The target is a putative PadR family transcriptional regulator from bacteria.

Target sequence: MRIERELMRGAGPAAVLKLLEPGERYGYELVQRLANQSEGLLTMGQSTLYPLLYNLEAKKLIAGRTDTAGTRPRRYYRLTARGKRELAKQQKQWETVTAAMAALGVTGPRPGGAA

Starting binder: MTKEELDKIMDEYVKEITSQLSLEKAREFHKEFSKFLKKYKGFFSPDQVEGMQKFLNKFKEKIQ

Nothing here was measured: all structures and outcomes are computed predictions.

Problem: In which direction do E16W in the binder's helix 1 and F36H in helix 2 push predicted binding?

Solution: Downward. Neither version has a reliable modelled pose, so contacts cannot explain why. The starting binder remains the working design.

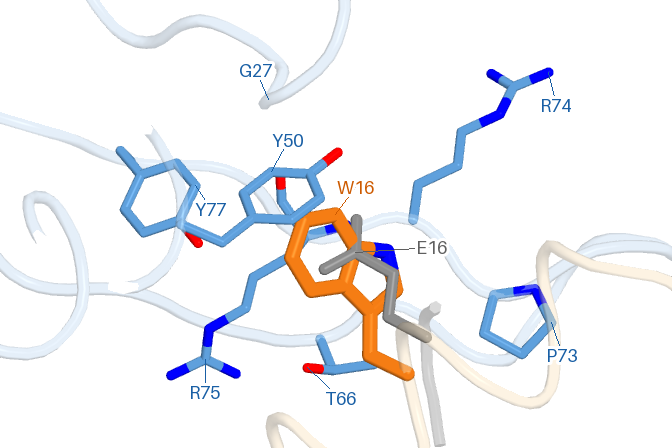
E16W near target Y50 and R75, with old side chains gray, new ones orange and target residues blue. Only one of the repeated predictions is pictured each time, with dashes for its possible hydrogen bonds; the text counts only contacts that most of the models share.

Problem: Where does a variant with I9L (helix 1), F36D (helix 2) and F44Y (a loop) stand relative to the working design?

Solution: Far ahead in predicted binding, and all three substitutions are kept. A defined pose emerges: L9 rests against target Y54 and E57, while D36 forms a salt bridge with target R5, which Y44 grazes. An acid suits that arginine, though this trial cannot apportion credit.

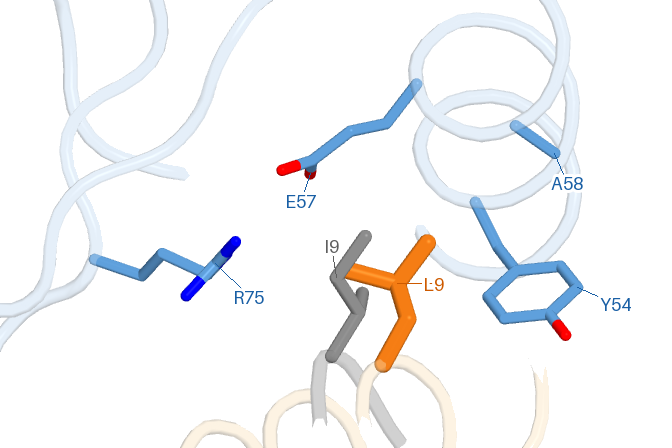
I9L near target Y54 and E57.

Problem: Do M1A at the binder's tip, with L9W and E12L in helix 1, compromise binding?

Solution: Yes, severely, the prediction says, and they are discarded. M1 touched target A58, L9 met Y54 and E57, and E12 paired with R75; now no dependable pose remains. Tryptophan may be too bulky, and leucine cannot replace the acid's polar interactions.

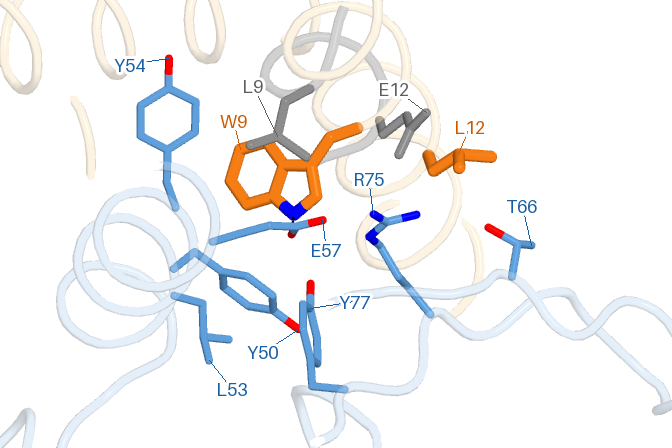
L9W and E12L near target Y54, E57 and R75.

Problem: Is binding worse or better with L6A and Q20L in helix 1 and F43L in helix 2?

Solution: Predicted to be much worse, so the working design stands. L6 lay against target A58, Q20 hydrogen-bonded with R72 and P73, and F43 leaned on E6. The pose becomes uncertain, perhaps because alanine offers less surface and leucine lacks glutamine's amide.

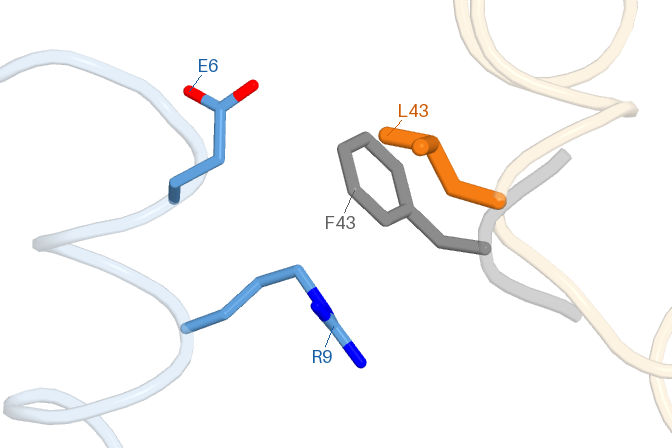
F43L, overlaid on the earlier pose, near target E6 and R9.

Problem: Does pairing F33M with F43L, both in helix 2, improve binding?

Solution: Yes, predicted binding improves, and both are carried forward. M33 keeps the phenylalanine's contact with target P51 and adds S47. L43 trades target E6 for R5 and M8, and its backbone hydrogen-bonds to that of G10. Leucine is tolerated here, which suggests its companions caused the previous trial's decline.

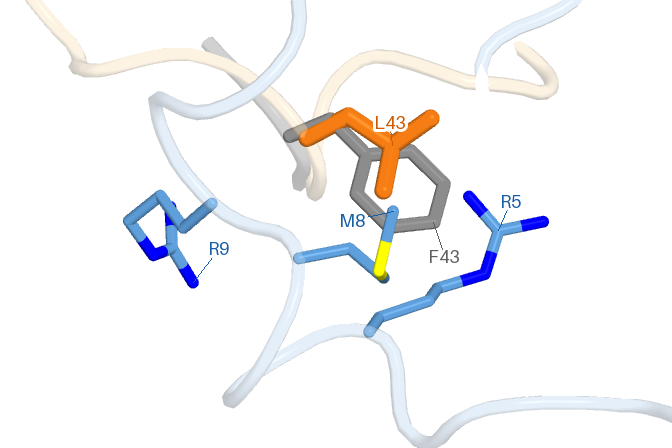
F43L near target R5, M8 and R9, with the old binder overlaid on the new pose.

Problem: Would M33R in helix 2 and M52W in helix 3 tighten or loosen the grip on the target?

Solution: Loosen it greatly, by prediction, so neither stays. Both methionines touched target P51, with M33 also reaching S47 and M52 reaching target L52. The variant has no trustworthy pose. A charge or a large ring may fit poorly against this mostly nonpolar patch.

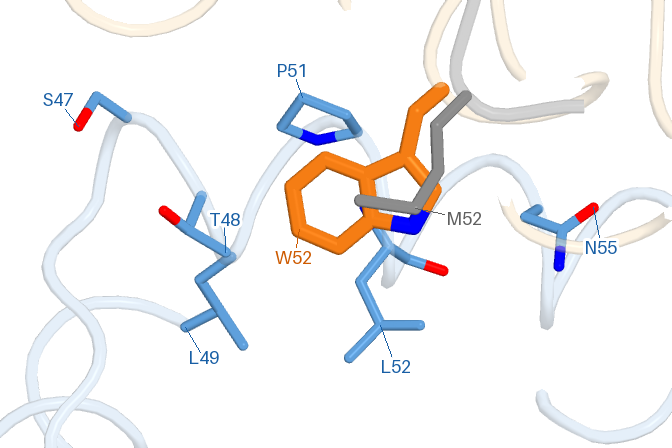
M52W, overlaid on the earlier pose, near target P51 and L52.

Problem: In which direction do L6F in helix 1 and L43P in helix 2 push predicted binding?

Solution: Sharply downward, and both are dropped. L6 touched target A58, while L43 met R5, M8 and the G10 backbone; no clear pose survives. Proline lacks a backbone NH and may distort the helix, though phenylalanine's bulk could also matter.

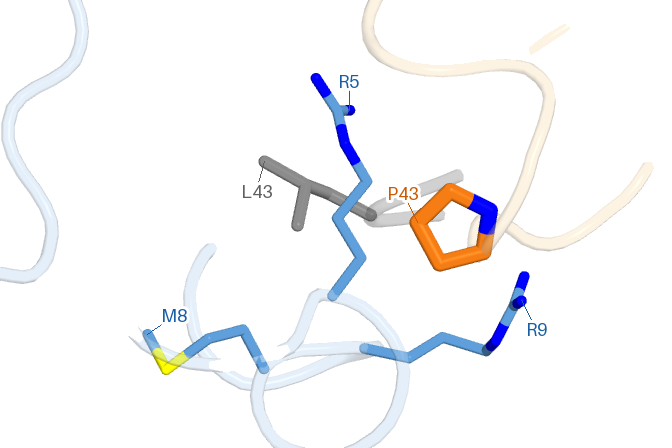
L43P, overlaid on the earlier pose, near target R5, M8 and R9.

Problem: Where do L6M, M10Q and Y13V, all in helix 1, leave the binder relative to the working design?

Solution: Far behind in the prediction, with no settled pose, so none is retained. L6 and M10 covered target A58 and Y54. Y13 nestled among target Y50, L53, Y54 and Y77 and hydrogen-bonded to E57 and nearby backbone. Valine has neither its ring nor its hydroxyl, making it the likeliest cause.

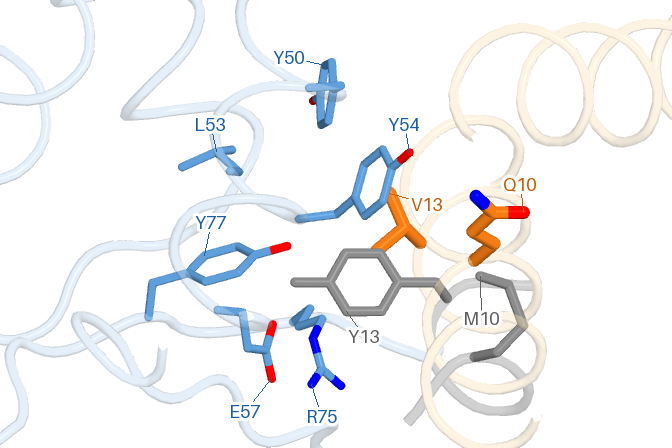
Y13V and M10Q near target Y50, L53, Y54 and E57.

Problem: Do F29V and E32H in helix 2 compromise binding?

Solution: Yes, the predicted loss is large, and both are set aside. F29 spanned target Q46, S47 and Y50, whereas valine reaches only S47. H32 merely brushes S47, where E32 sat closely, and binder L43 loses target R5. Valine is probably too short for this surface.

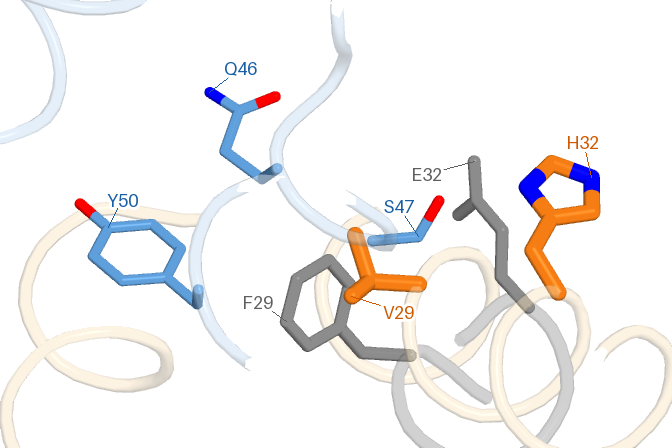
F29V and E32H near target Q46, S47 and Y50.

Problem: Is binding worse or better with M10I in helix 1 and Q48E in helix 3?

Solution: Better, as modelled, and both join the working design. I10 preserves the contact with target Y54. Q48 only skimmed the target, but E48 forms salt bridges with R9 and K59 and lies against N55. Binder E16 and Q20 also gain hydrogen bonds to target Y50. Placing an acid between two positive charges plausibly helps, although it is not tested alone.

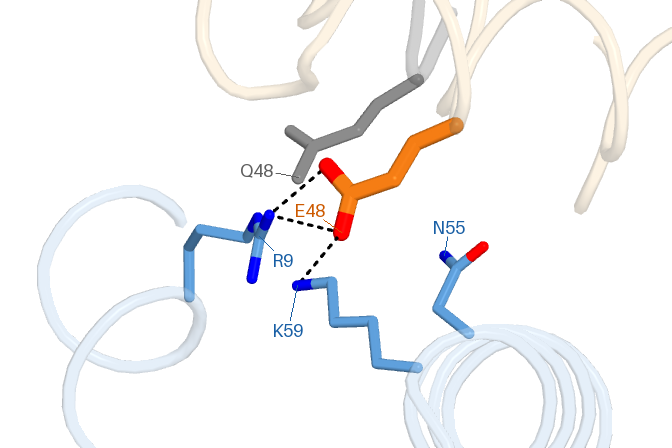
Q48E near target R9, N55 and K59, with the old binder overlaid on the new pose.

Problem: Do Y13F and E16R in helix 1, with E32I in helix 2, improve binding?

Solution: No, predicted binding declines steeply, and they are rejected. The pose shifts, and F13 keeps only target Y50, losing all the tyrosine's hydrogen bonds. R16 gives up glutamate's bonds to target Y50 and Y77 and brings a positive charge close to R75. Position 32 still just grazes S47. The missing hydroxyl and charge repulsion may both contribute.

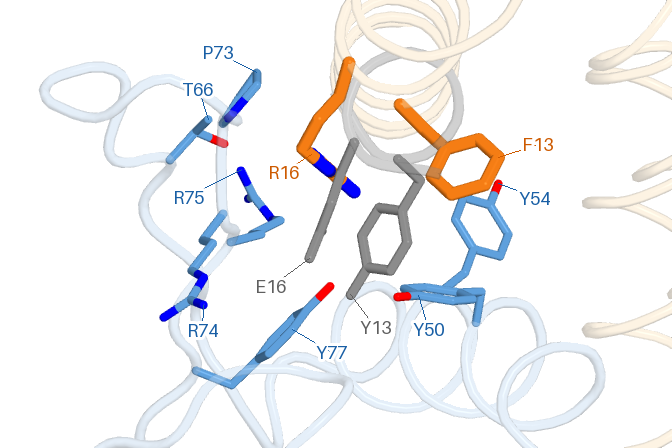
E16R and Y13F near target Y50, Y54, R75 and Y77.

Problem: Would M33L and L43Y in helix 2 tighten or loosen the grip?

Solution: The model expects a much looser grip, so the working design is unchanged. L33 still touches target P51. Y43 keeps the leucine's current contacts with target E6 and R9, even adding a hydrogen bond to E6. Elsewhere, binder E16, Y44 and F55 lose contacts with target Y77, R5 and Y54, respectively. The local gain may come at the cost of overall fit.

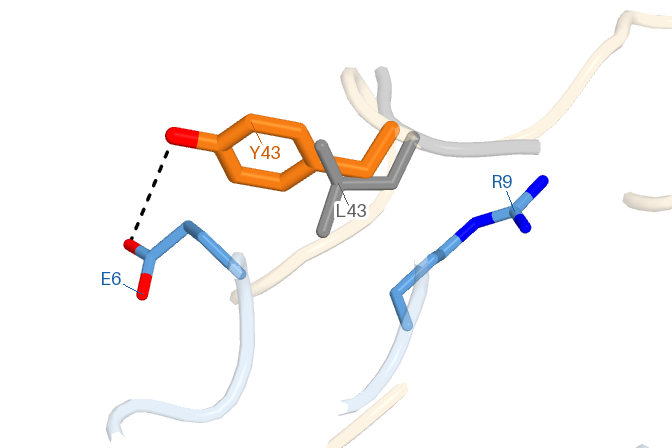
L43Y near target E6 and R9.

Problem: In which direction do E12I in helix 1 and L21F in the following loop push predicted binding?

Solution: Downward, and neither is kept. I12 still touches target R75 but cannot form the salt bridge. F21 settles against target Q46, which leucine hardly reached, while binder F29 loses target Y50. Position 12 may prefer a polar side chain, though the effects cannot be separated.

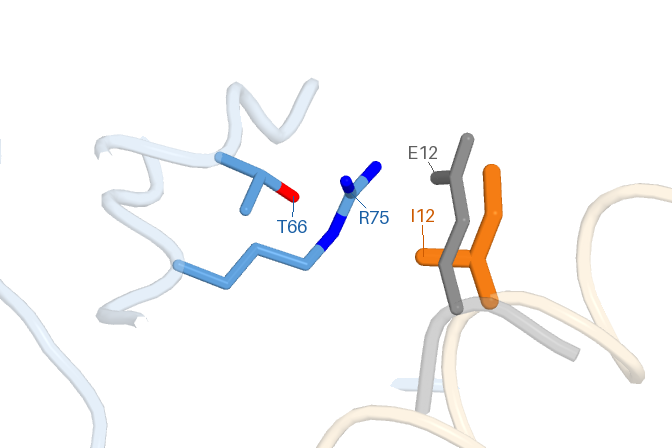
E12I near target T66 and R75.

Problem: Where does a variant with L43I (helix 2) and F55E (helix 3) stand against the working design?

Solution: Far behind in predicted binding, so it is abandoned. L43 lay along target E6 and R9, and F55 against Y54; the variant finds no convincing pose. Isoleucine branches closer to the backbone, and glutamate replaces an aromatic contact with charge. Either could disturb the fit.

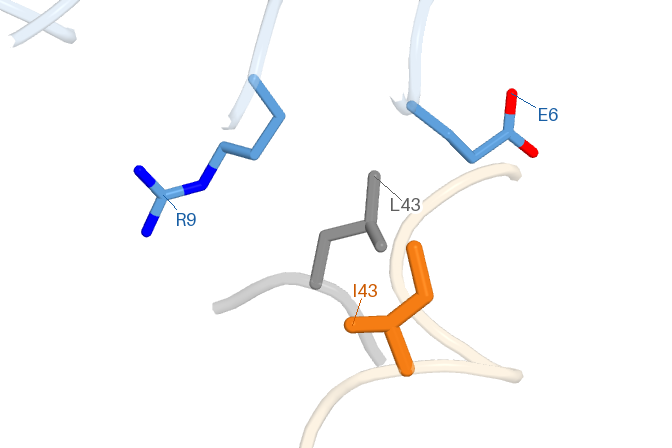
L43I, overlaid on the earlier pose, near target E6 and R9.

Problem: Do E16V, A26S and M52L, in helices 1, 2 and 3 respectively, compromise binding?

Solution: No, they bring a predicted improvement and are all adopted. V16 sheds glutamate's hydrogen bonds but stays against target R75. Binder L52 sits firmly on target P51 and Y54, which methionine only skimmed. Position 26 has no consistent contact either way. Binder E12 exchanges its R75 salt bridge for a hydrogen bond to target T66, and Y13 gains one to target Y77. Closer nonpolar packing may outweigh the lost polar contacts.

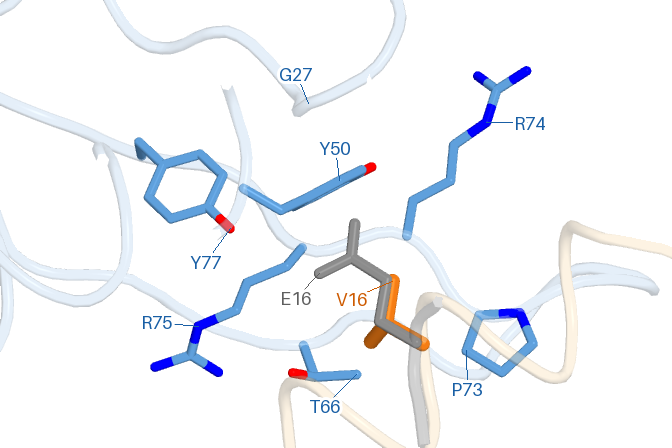
E16V near target Y50, R75 and Y77.

Problem: Is binding worse or better with D36L and L43Y in helix 2?

Solution: Far worse, the model predicts, and neither is taken up. D36 paired with target R5, and L43 lay along R5, E6 and R9; the pose is now unresolved. Leucine cannot make that salt bridge, and tyrosine at 43 again accompanies a decline, so both are suspects.

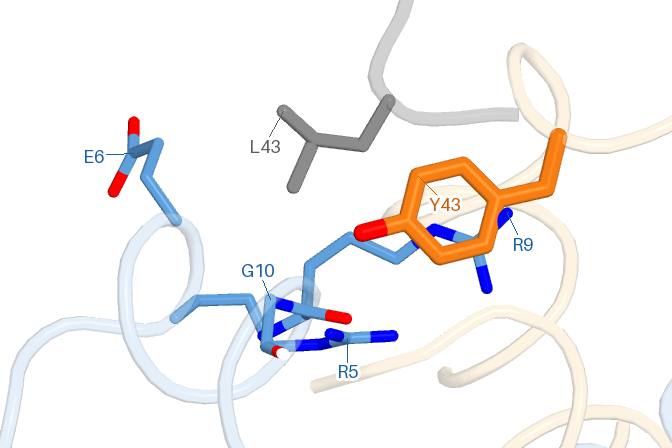
L43Y, overlaid on the earlier pose, near target R5, E6 and R9.

Problem: Do S19A in helix 1 and L21I in the adjoining loop improve binding?

Solution: No, predicted binding is about on a par, and the working design stays. Alanine touches target P73 as serine did, suggesting the hydroxyl matters little. I21 brushes target Q46, like leucine, and also R72.

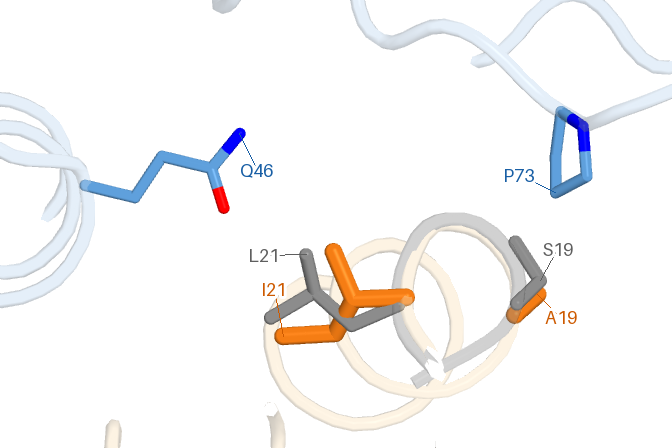
S19A and L21I near target P73 and Q46.

The best design, predicted to bind far better than the start, carries I9L, M10I, E16V, A26S, F33M, F36D, F43L, F44Y, Q48E and M52L.

Final binder: MTKEELDKLIDEYVKVITSQLSLEKSREFHKEMSKDLKKYKGLYSPDEVEGLQKFLNKFKEKIQ

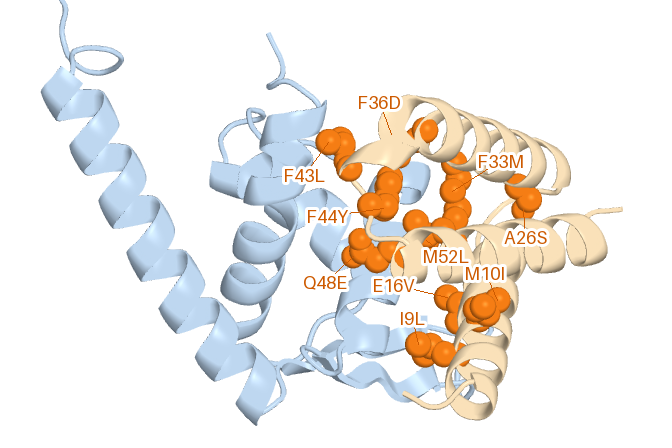
The final complex, with the target pale blue, the binder pale orange and substituted side chains as orange spheres.

The predictions favor a binder centered on Y13, its ring among target Y50, L53, Y54 and Y77 and its hydroxyl available for hydrogen bonding. Around it, they favor medium-sized nonpolar side chains at binder positions 6, 9, 10, 16, 17, 33 and 52, and phenylalanines at 29 and 55, covering the target from Q46 to A58 and at R75. Acids at binder positions 36 and 48 complement target R5, R9 and K59, with leucine at 43 lying along R5, E6 and R9. Polar E12 and Q20 hydrogen-bond to target T66 and P73.

With the caveat that substitutions always come in groups, the predictions argue against tryptophan at 9, 16 or 52, arginine at 16 or 33, nonpolar replacements at 12, 20 or 36, shrinking Y13 or F29, removing the Y13 hydroxyl, and proline, isoleucine or tyrosine at 43.